Student: The target is a DUF2218 domain-containing protein from Mycobacteriales: MAEHVYPVASLAVVSTDRPHRYGKQLVGHLGRRHGGEWDAETGAGWIDLANGRATVAAEGEALRLRVAAESDEELVRLEDVVGGHLVRFGERDELSVAWERDSASR
The starting nanobody is: EVQLVESGGGLVQPGGSLTLSCAASGFTFRIWSMAWYRQAPGKKRELVAVISFQGRTIYMDSVKGRFTISRDNAKNSVYLQMNSLRAEDTAVYYCAKEYGWLPASGTSDVDYWGQGTLVTVSS
All structures and effects here come from computation rather than experiment.

Binder Phe53 rests against target Asp80 and Gly84, and binder Gly100 grazes target Val81. Could Phe53→Leu + Gly100→Pro boost binding?

Tutor: No, it is predicted to reduce binding, so the starting design remains the parent, the best design so far. No reliable bound structure emerges. Leucine may cover the target helix less fully than a ring, and proline may restrict the CDR3 backbone.

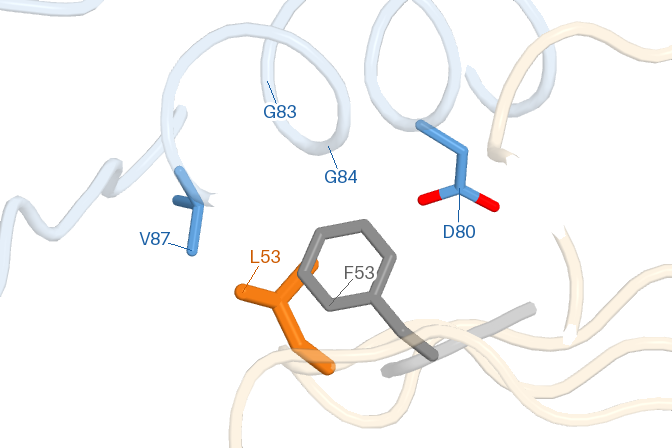
Phe53→Leu, with the old side chain in gray, the new one in orange, and target Asp80, Gly83, Gly84 and Val87 in blue. Dashes in these pictures mark polar contacts in a single prediction; the text counts only contacts that most of the models share.

Student: Binder Ile31 contacts target Val87, Arg88 and Glu91, with a backbone hydrogen bond to Arg88. Is binding gained or reduced with Ile31→Val + Gly100→Arg?

Tutor: Reduced, by prediction, and the new contacts are uncertain. Valine may fall short of that patch, or arginine may crowd the space beside target Val81.

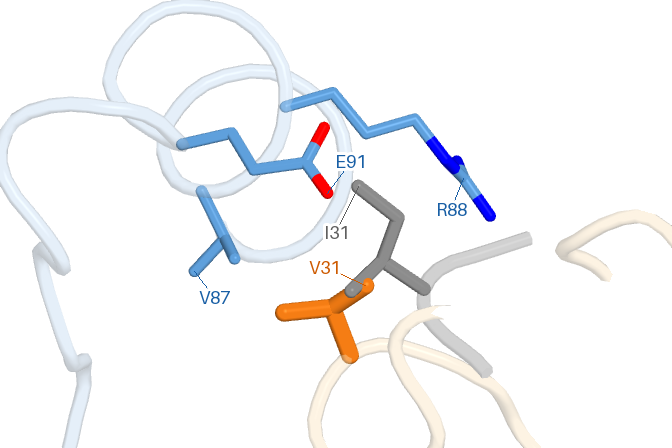
Ile31→Val beside target Val87, Arg88 and Glu91.

Student: Binder Ser33 brushes target Arg88, while binder Tyr99 lies against target His85 and makes a backbone hydrogen bond to Arg88. How does Ser33→Trp + Tyr99→Leu change binding?

Tutor: It erodes predicted binding, and the variant cannot be placed reliably. Tryptophan may be too bulky for serine's place, though losing the tyrosine ring could also matter.

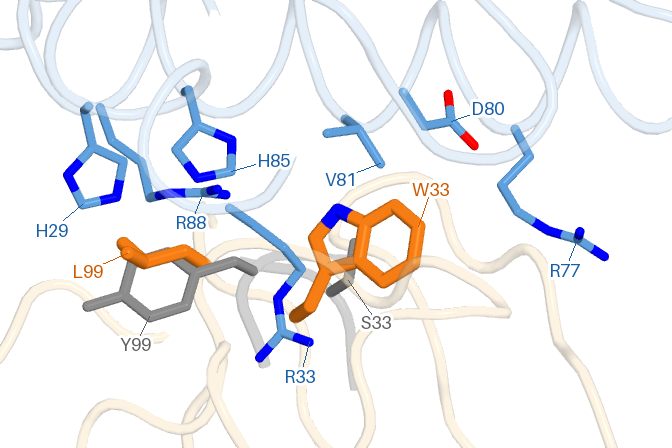
Ser33→Trp + Tyr99→Leu, with target residues including Asp80, His85 and Arg88.

Student: Binder Ser52 touches and hydrogen-bonds to target Asp80. Does binding survive Ile31→Val + Ser52→Met intact?

Tutor: No, it is expected to weaken, with no dependable structure to inspect. Methionine removes a hydroxyl and adds length where space may be tight. Valine at 31 has also now appeared in two losses.

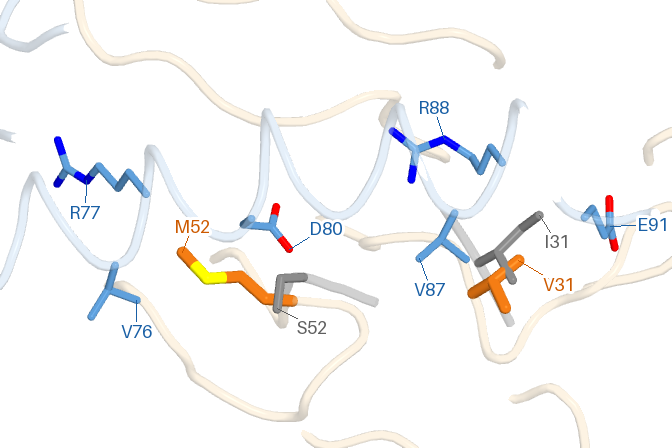
Ile31→Val + Ser52→Met, with target residues including Asp80, Val87 and Arg88.

Student: Binder Arg56 leans on target Val76 and forms salt bridges with Glu79 and Asp80. Binder Pro103 just reaches target Arg77. Arg56→Glu + Pro103→Tyr: good idea or bad idea for binding?

Tutor: Bad idea by prediction; binding drops. The bound arrangement is unclear, but glutamate would plausibly be repelled by the two acids that arginine attracts.

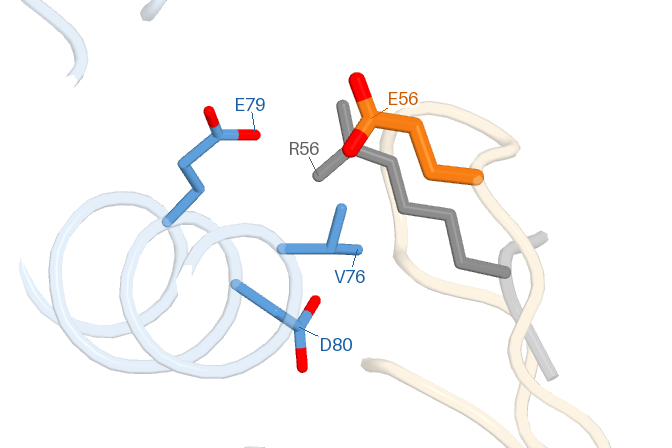
Arg56→Glu beside target Val76, Glu79 and Asp80.

Student: Back to binder Phe53, on target Asp80 and Gly84, and binder Gly100, near target Val81. Could Phe53→Leu + Gly100→Thr boost binding?

Tutor: No, computed binding falls, again without a trustworthy structure. All three Gly100 replacements accompany losses, so glycine's size or flexibility may matter, but each comes with another suspect replacement.

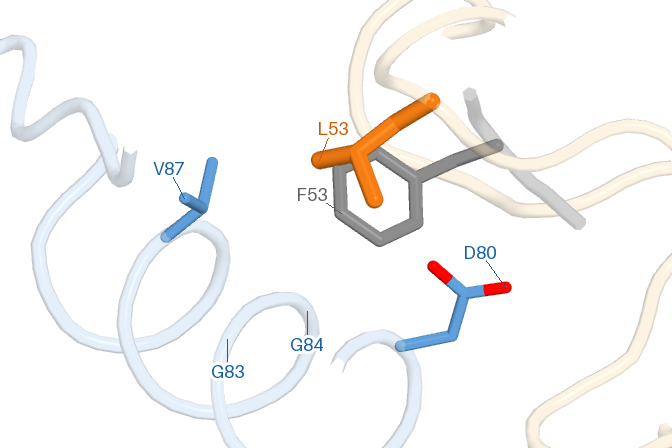
Phe53→Leu against target Asp80, Gly83, Gly84 and Val87.

Student: Binder Ala104 touches target Asn51, and binder Ser52 has its hydrogen bond to target Asp80. Is binding gained or reduced with Ser52→Thr + Ala104→Arg?

Tutor: Gained, by a large predicted margin, and this variant becomes the parent. Thr52 contacts target Asp80 without the hydrogen bond, Arg104 lies against target Ala50, and binder Ile58 picks up target Glu73. Threonine's extra methyl may improve the fit, and arginine may extend CDR3's reach. Neither can be credited alone.

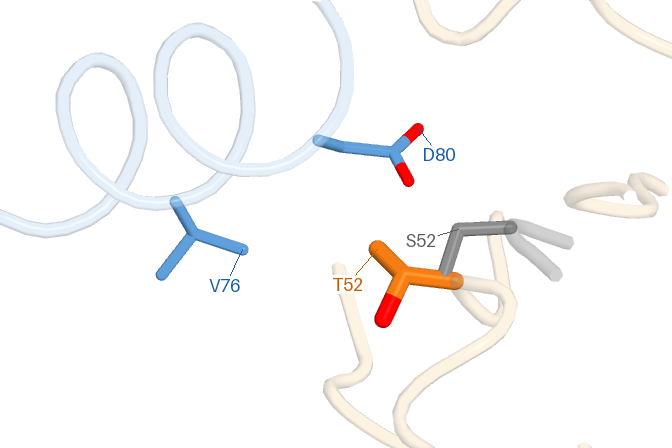
Ser52→Thr beside target Val76 and Asp80.

Student: In this parent, Phe53 covers target Gly83, Gly84 and Val87, and Trp101 skims target Arg77 and Val81. How does Phe53→Asn + Trp101→Phe change binding?

Tutor: It sharply erodes predicted binding, leaving no reliable placement. Glycines expose a flat stretch of helix, which probably suits an aromatic ring better than a small polar amide.

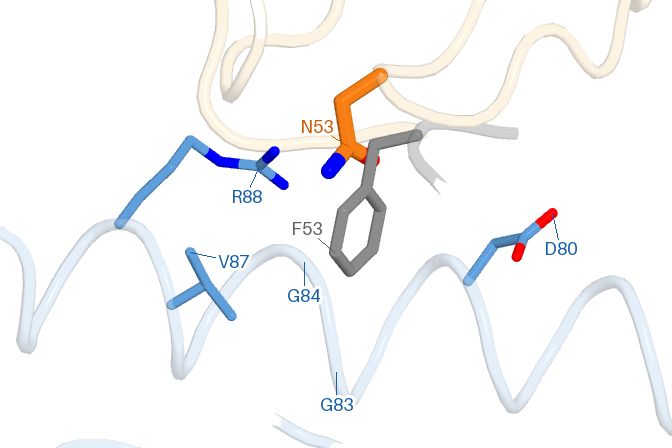
Phe53→Asn, with target residues including Gly83, Gly84 and Val87.

Student: Binder Thr52 sits against target Asp80, and binder Gln54 hydrogen-bonds to the backbone of target Val97. Does binding survive Thr52→Gly + Gln54→Trp intact?

Tutor: No, it is predicted to weaken greatly. The new contacts are uncertain, but glycine has no side chain to meet Asp80, and bulky tryptophan may be unable to keep glutamine's hydrogen bond.

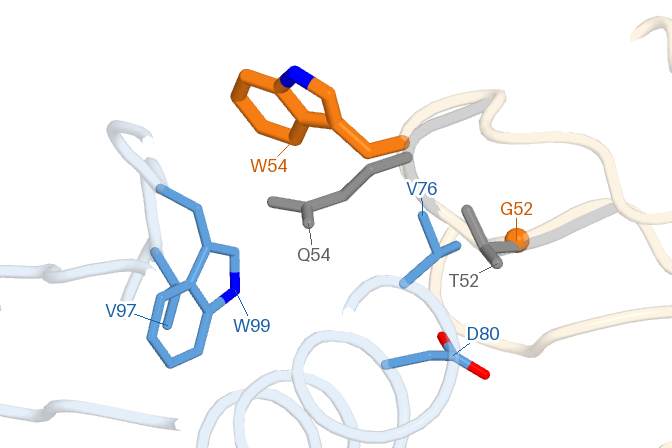
Thr52→Gly + Gln54→Trp laid onto the parent's pose, with target Val76, Asp80, Val97 and Trp99.

Student: Binder Ile58 contacts target Glu73, Val76 and Arg77, and binder Trp101 lightly touches that arginine. Is Ile58→His + Trp101→Tyr a good or bad idea for binding?

Tutor: Bad, with a steep computed drop and no clear bound structure. Polar histidine may fit poorly against the valine and the hydrocarbon stems of its charged neighbours. Tyrosine's share cannot be separated.

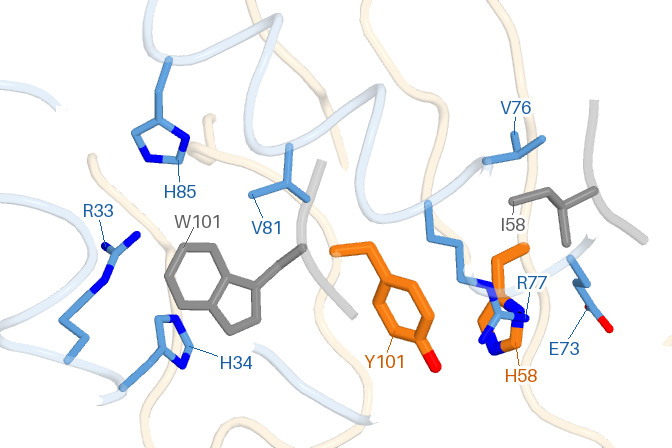
Ile58→His + Trp101→Tyr, with target residues including Glu73, Val76, Arg77 and Val81.

Student: Binder Tyr99 retains its backbone hydrogen bond to target Arg88, and binder Pro103 now presses on target Arg77. Could Tyr99→Arg + Pro103→Asn boost binding?

Tutor: Yes, the predicted boost is large, making this the new parent. Arg99 keeps the backbone bond, while Asn103 only brushes target Arg33. Those contacts do not explain the gain, though removing proline might let CDR3 settle better.

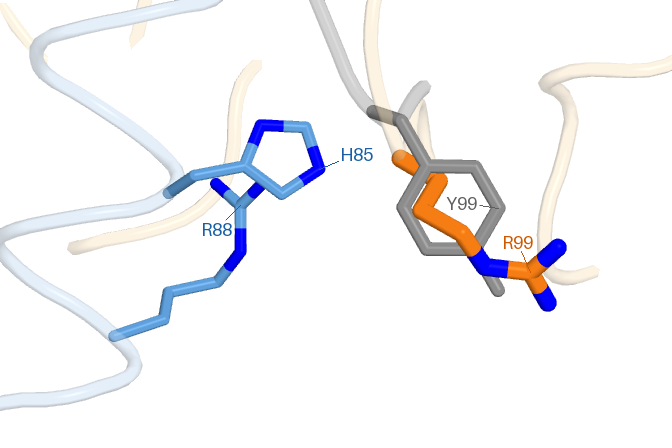
Tyr99→Arg beside target His85 and Arg88.

Student: Binder Thr28 touches and hydrogen-bonds to target Glu91, and binder Asn103 is near target Arg33. Is binding gained or reduced with Thr28→Lys + Asn103→Lys?

Tutor: Reduced, in the prediction. Lys28 keeps contact with Glu91 and forms a salt bridge, but Lys103 brings a positive charge close to Arg33. The repulsion may outweigh the bridge, or the bridge may be no better than threonine's hydrogen bond.

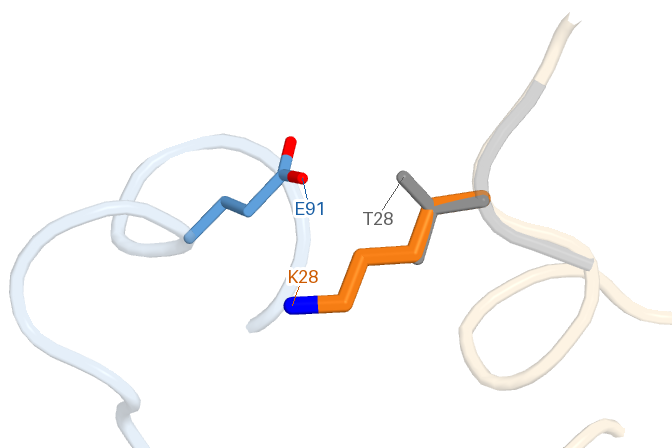
Thr28→Lys beside target Glu91.

Student: Binder Ser33 now hydrogen-bonds to target Asp80, which binder Thr52 also touches. How does Ser33→Thr + Thr52→Asp change binding?

Tutor: It severely erodes modelled binding, and no dependable complex emerges. Aspartate would probably repel Asp80, and an added methyl at 33 could disturb the hydrogen bond.

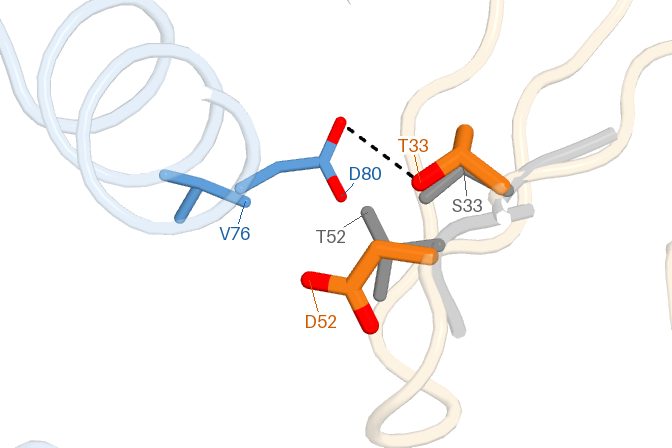
Ser33→Thr + Thr52→Asp beside target Val76 and Asp80.

Student: Binder Ile31 still meets target Val87, Arg88 and Glu91, and binder Trp101 now rests on target Arg77 and Val81. Does binding survive Ile31→His + Trp101→Asp intact?

Tutor: No, it is expected to weaken. His31 keeps isoleucine's contacts, while Asp101 trades tryptophan's for a hydrogen bond to target His85. Binder Phe53 gains contact with target Asp80, but binder Thr28 loses its hydrogen bond to Glu91. That loss, or the missing hydrophobic bulk at 101, could be responsible.

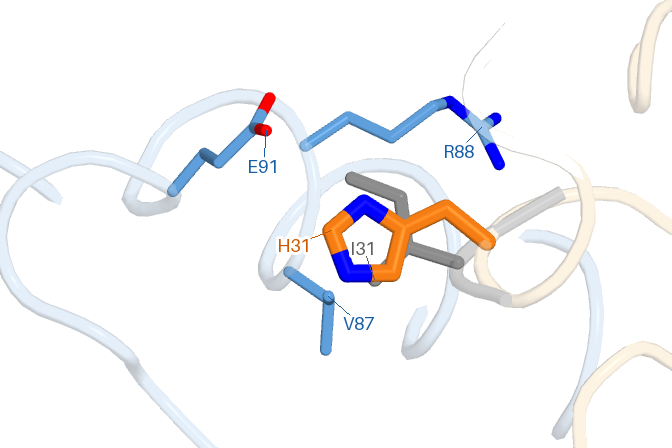
Ile31→His beside target Val87, Arg88 and Glu91.

Student: Binder Trp32 lies against target Arg88, and binder Arg56 contacts target Val76 and bridges to Glu79. Trp32→Asn + Arg56→His: good idea or bad idea?

Tutor: Bad idea; predicted binding drops sharply. Asn32 hardly reaches Arg88, His56 keeps Val76 but loses the salt bridge, and binder Ile58 comes off Val76. Both shorter side chains probably give up useful attractions: a ring against arginine, and a positive charge against glutamate.

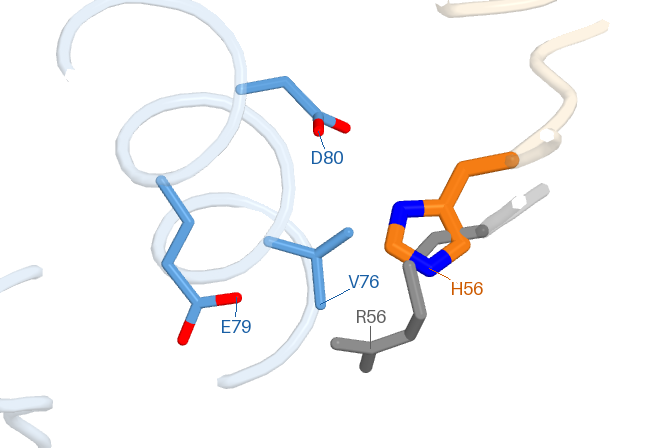
Arg56→His beside target Val76, Glu79 and Asp80.

Student: With binder Thr52 on target Asp80 and binder Phe53 over target Gly83, Gly84 and Val87, could Thr52→His + Phe53→Glu boost binding?

Tutor: No, a large reduction is predicted, and the placement is unreliable. Histidine may crowd Asp80, while glutamate would put a charge on a nonpolar patch next to that acid.

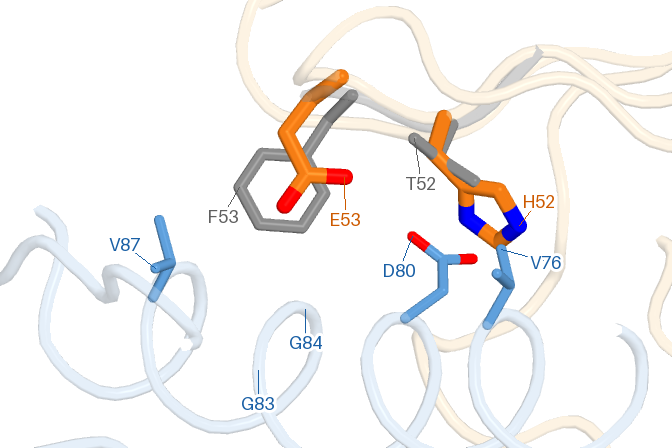
Thr52→His + Phe53→Glu laid onto the parent's pose, with target residues including Asp80, Gly83, Gly84 and Val87.

Student: Take Phe53 on that same patch, and binder Arg56 with its bridge to target Glu79. Is binding gained or reduced with Phe53→Met + Arg56→Asp?

Tutor: Greatly reduced, as computed. Met53 touches target Gly84 and Val87 but misses Gly83. Asp56 still contacts target Val76, but sets a negative charge near Glu79. Turning attraction into repulsion likely hurts, and poorer coverage of the helix may add to it.

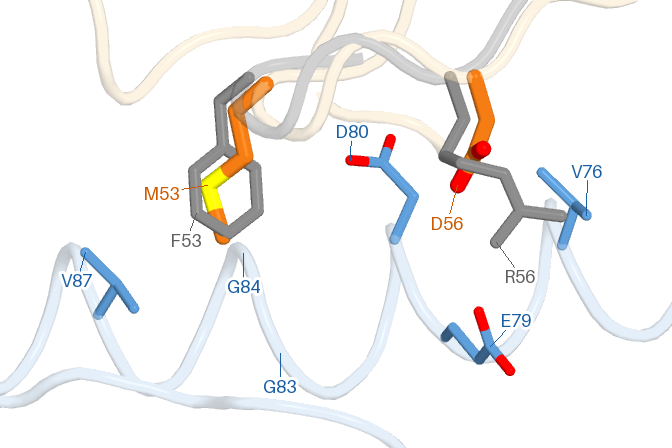
Phe53→Met + Arg56→Asp, with target residues including Val76, Glu79, Gly83, Gly84 and Val87.

Student: Binder Glu98 has no lasting contact with the target, and binder Trp101 rests on target Arg77 and Val81. How does Glu98→Ile + Trp101→Leu change binding?

Tutor: It boosts predicted binding, and both replacements are kept. Leu101 contacts Arg77 and adds a backbone hydrogen bond to it, giving up Val81. Ile98 makes no steady contact either. Target Arg33 gains a hydrogen bond from binder Asn103 and loses its salt bridge with binder Asp109. Either replacement may help by adjusting CDR3's shape.

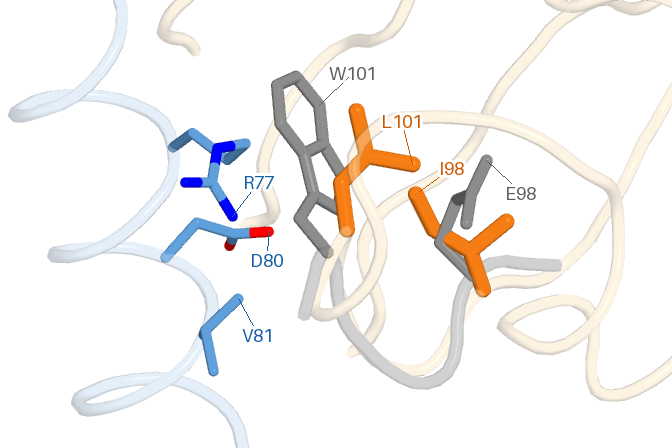
Glu98→Ile + Trp101→Leu, with target Arg77, Asp80 and Val81.

Student: Which design is best overall?

Tutor: That one, which is predicted to bind far better than the start and has a confidently modelled interface. It carries Ser52→Thr + Glu98→Ile + Tyr99→Arg + Trp101→Leu + Pro103→Asn + Ala104→Arg.
Its sequence is: EVQLVESGGGLVQPGGSLTLSCAASGFTFRIWSMAWYRQAPGKKRELVAVITFQGRTIYMDSVKGRFTISRDNAKNSVYLQMNSLRAEDTAVYYCAKIRGLLNRSGTSDVDYWGQGTLVTVSS

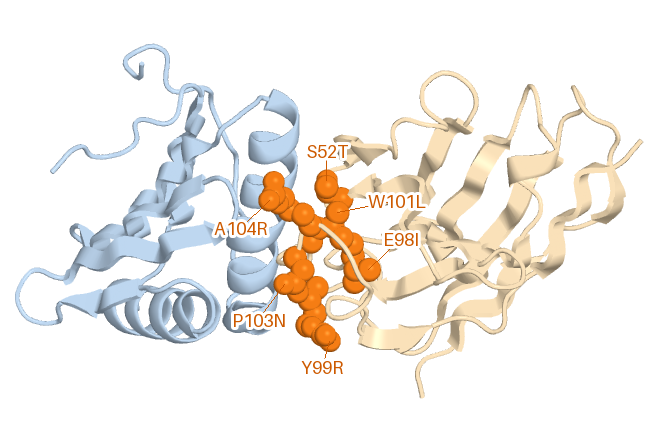
The whole final complex, with the target pale blue, the binder pale orange, and side chains that differ from the start as orange spheres.

Student: What does this target want from a binder?

Tutor: The predictions favor close packing along the target helix from Glu73 to Glu91, with polar partners for its charges. Every variant pairs two replacements, so single-position preferences are inferences.

In the binder's CDR1, they favor Ile31 and Trp32 against target Arg88, with the hydroxyl-bearing Thr28 and Ser33 bonding to target Glu91 and Asp80. In CDR2, they favor a small, neutral Thr52 at Asp80, aromatic Phe53 over the target's glycines, Gln54 bonding to target Val97's backbone, positive Arg56 at target Glu79, and hydrophobic Ile58 by target Val76. Binder framework Lys64 adds a salt bridge to target Glu73.

In CDR3, they favor keeping Gly100, flanked by backbone hydrogen bonds from Arg99 to target His85 and Arg88 and from Leu101 to target Arg77. Neutral Asn103 bonds to target Arg33, and the long Arg104 reaches target Ala50, Glu74 and Arg77.

They disfavor acids at binder positions 52, 53 and 56, near the target's Glu79 and Asp80, and a positive charge at binder 103, near target Arg33. They also argue against bulk at binder positions 33 and 52, and against giving up the rings at 32 and 53.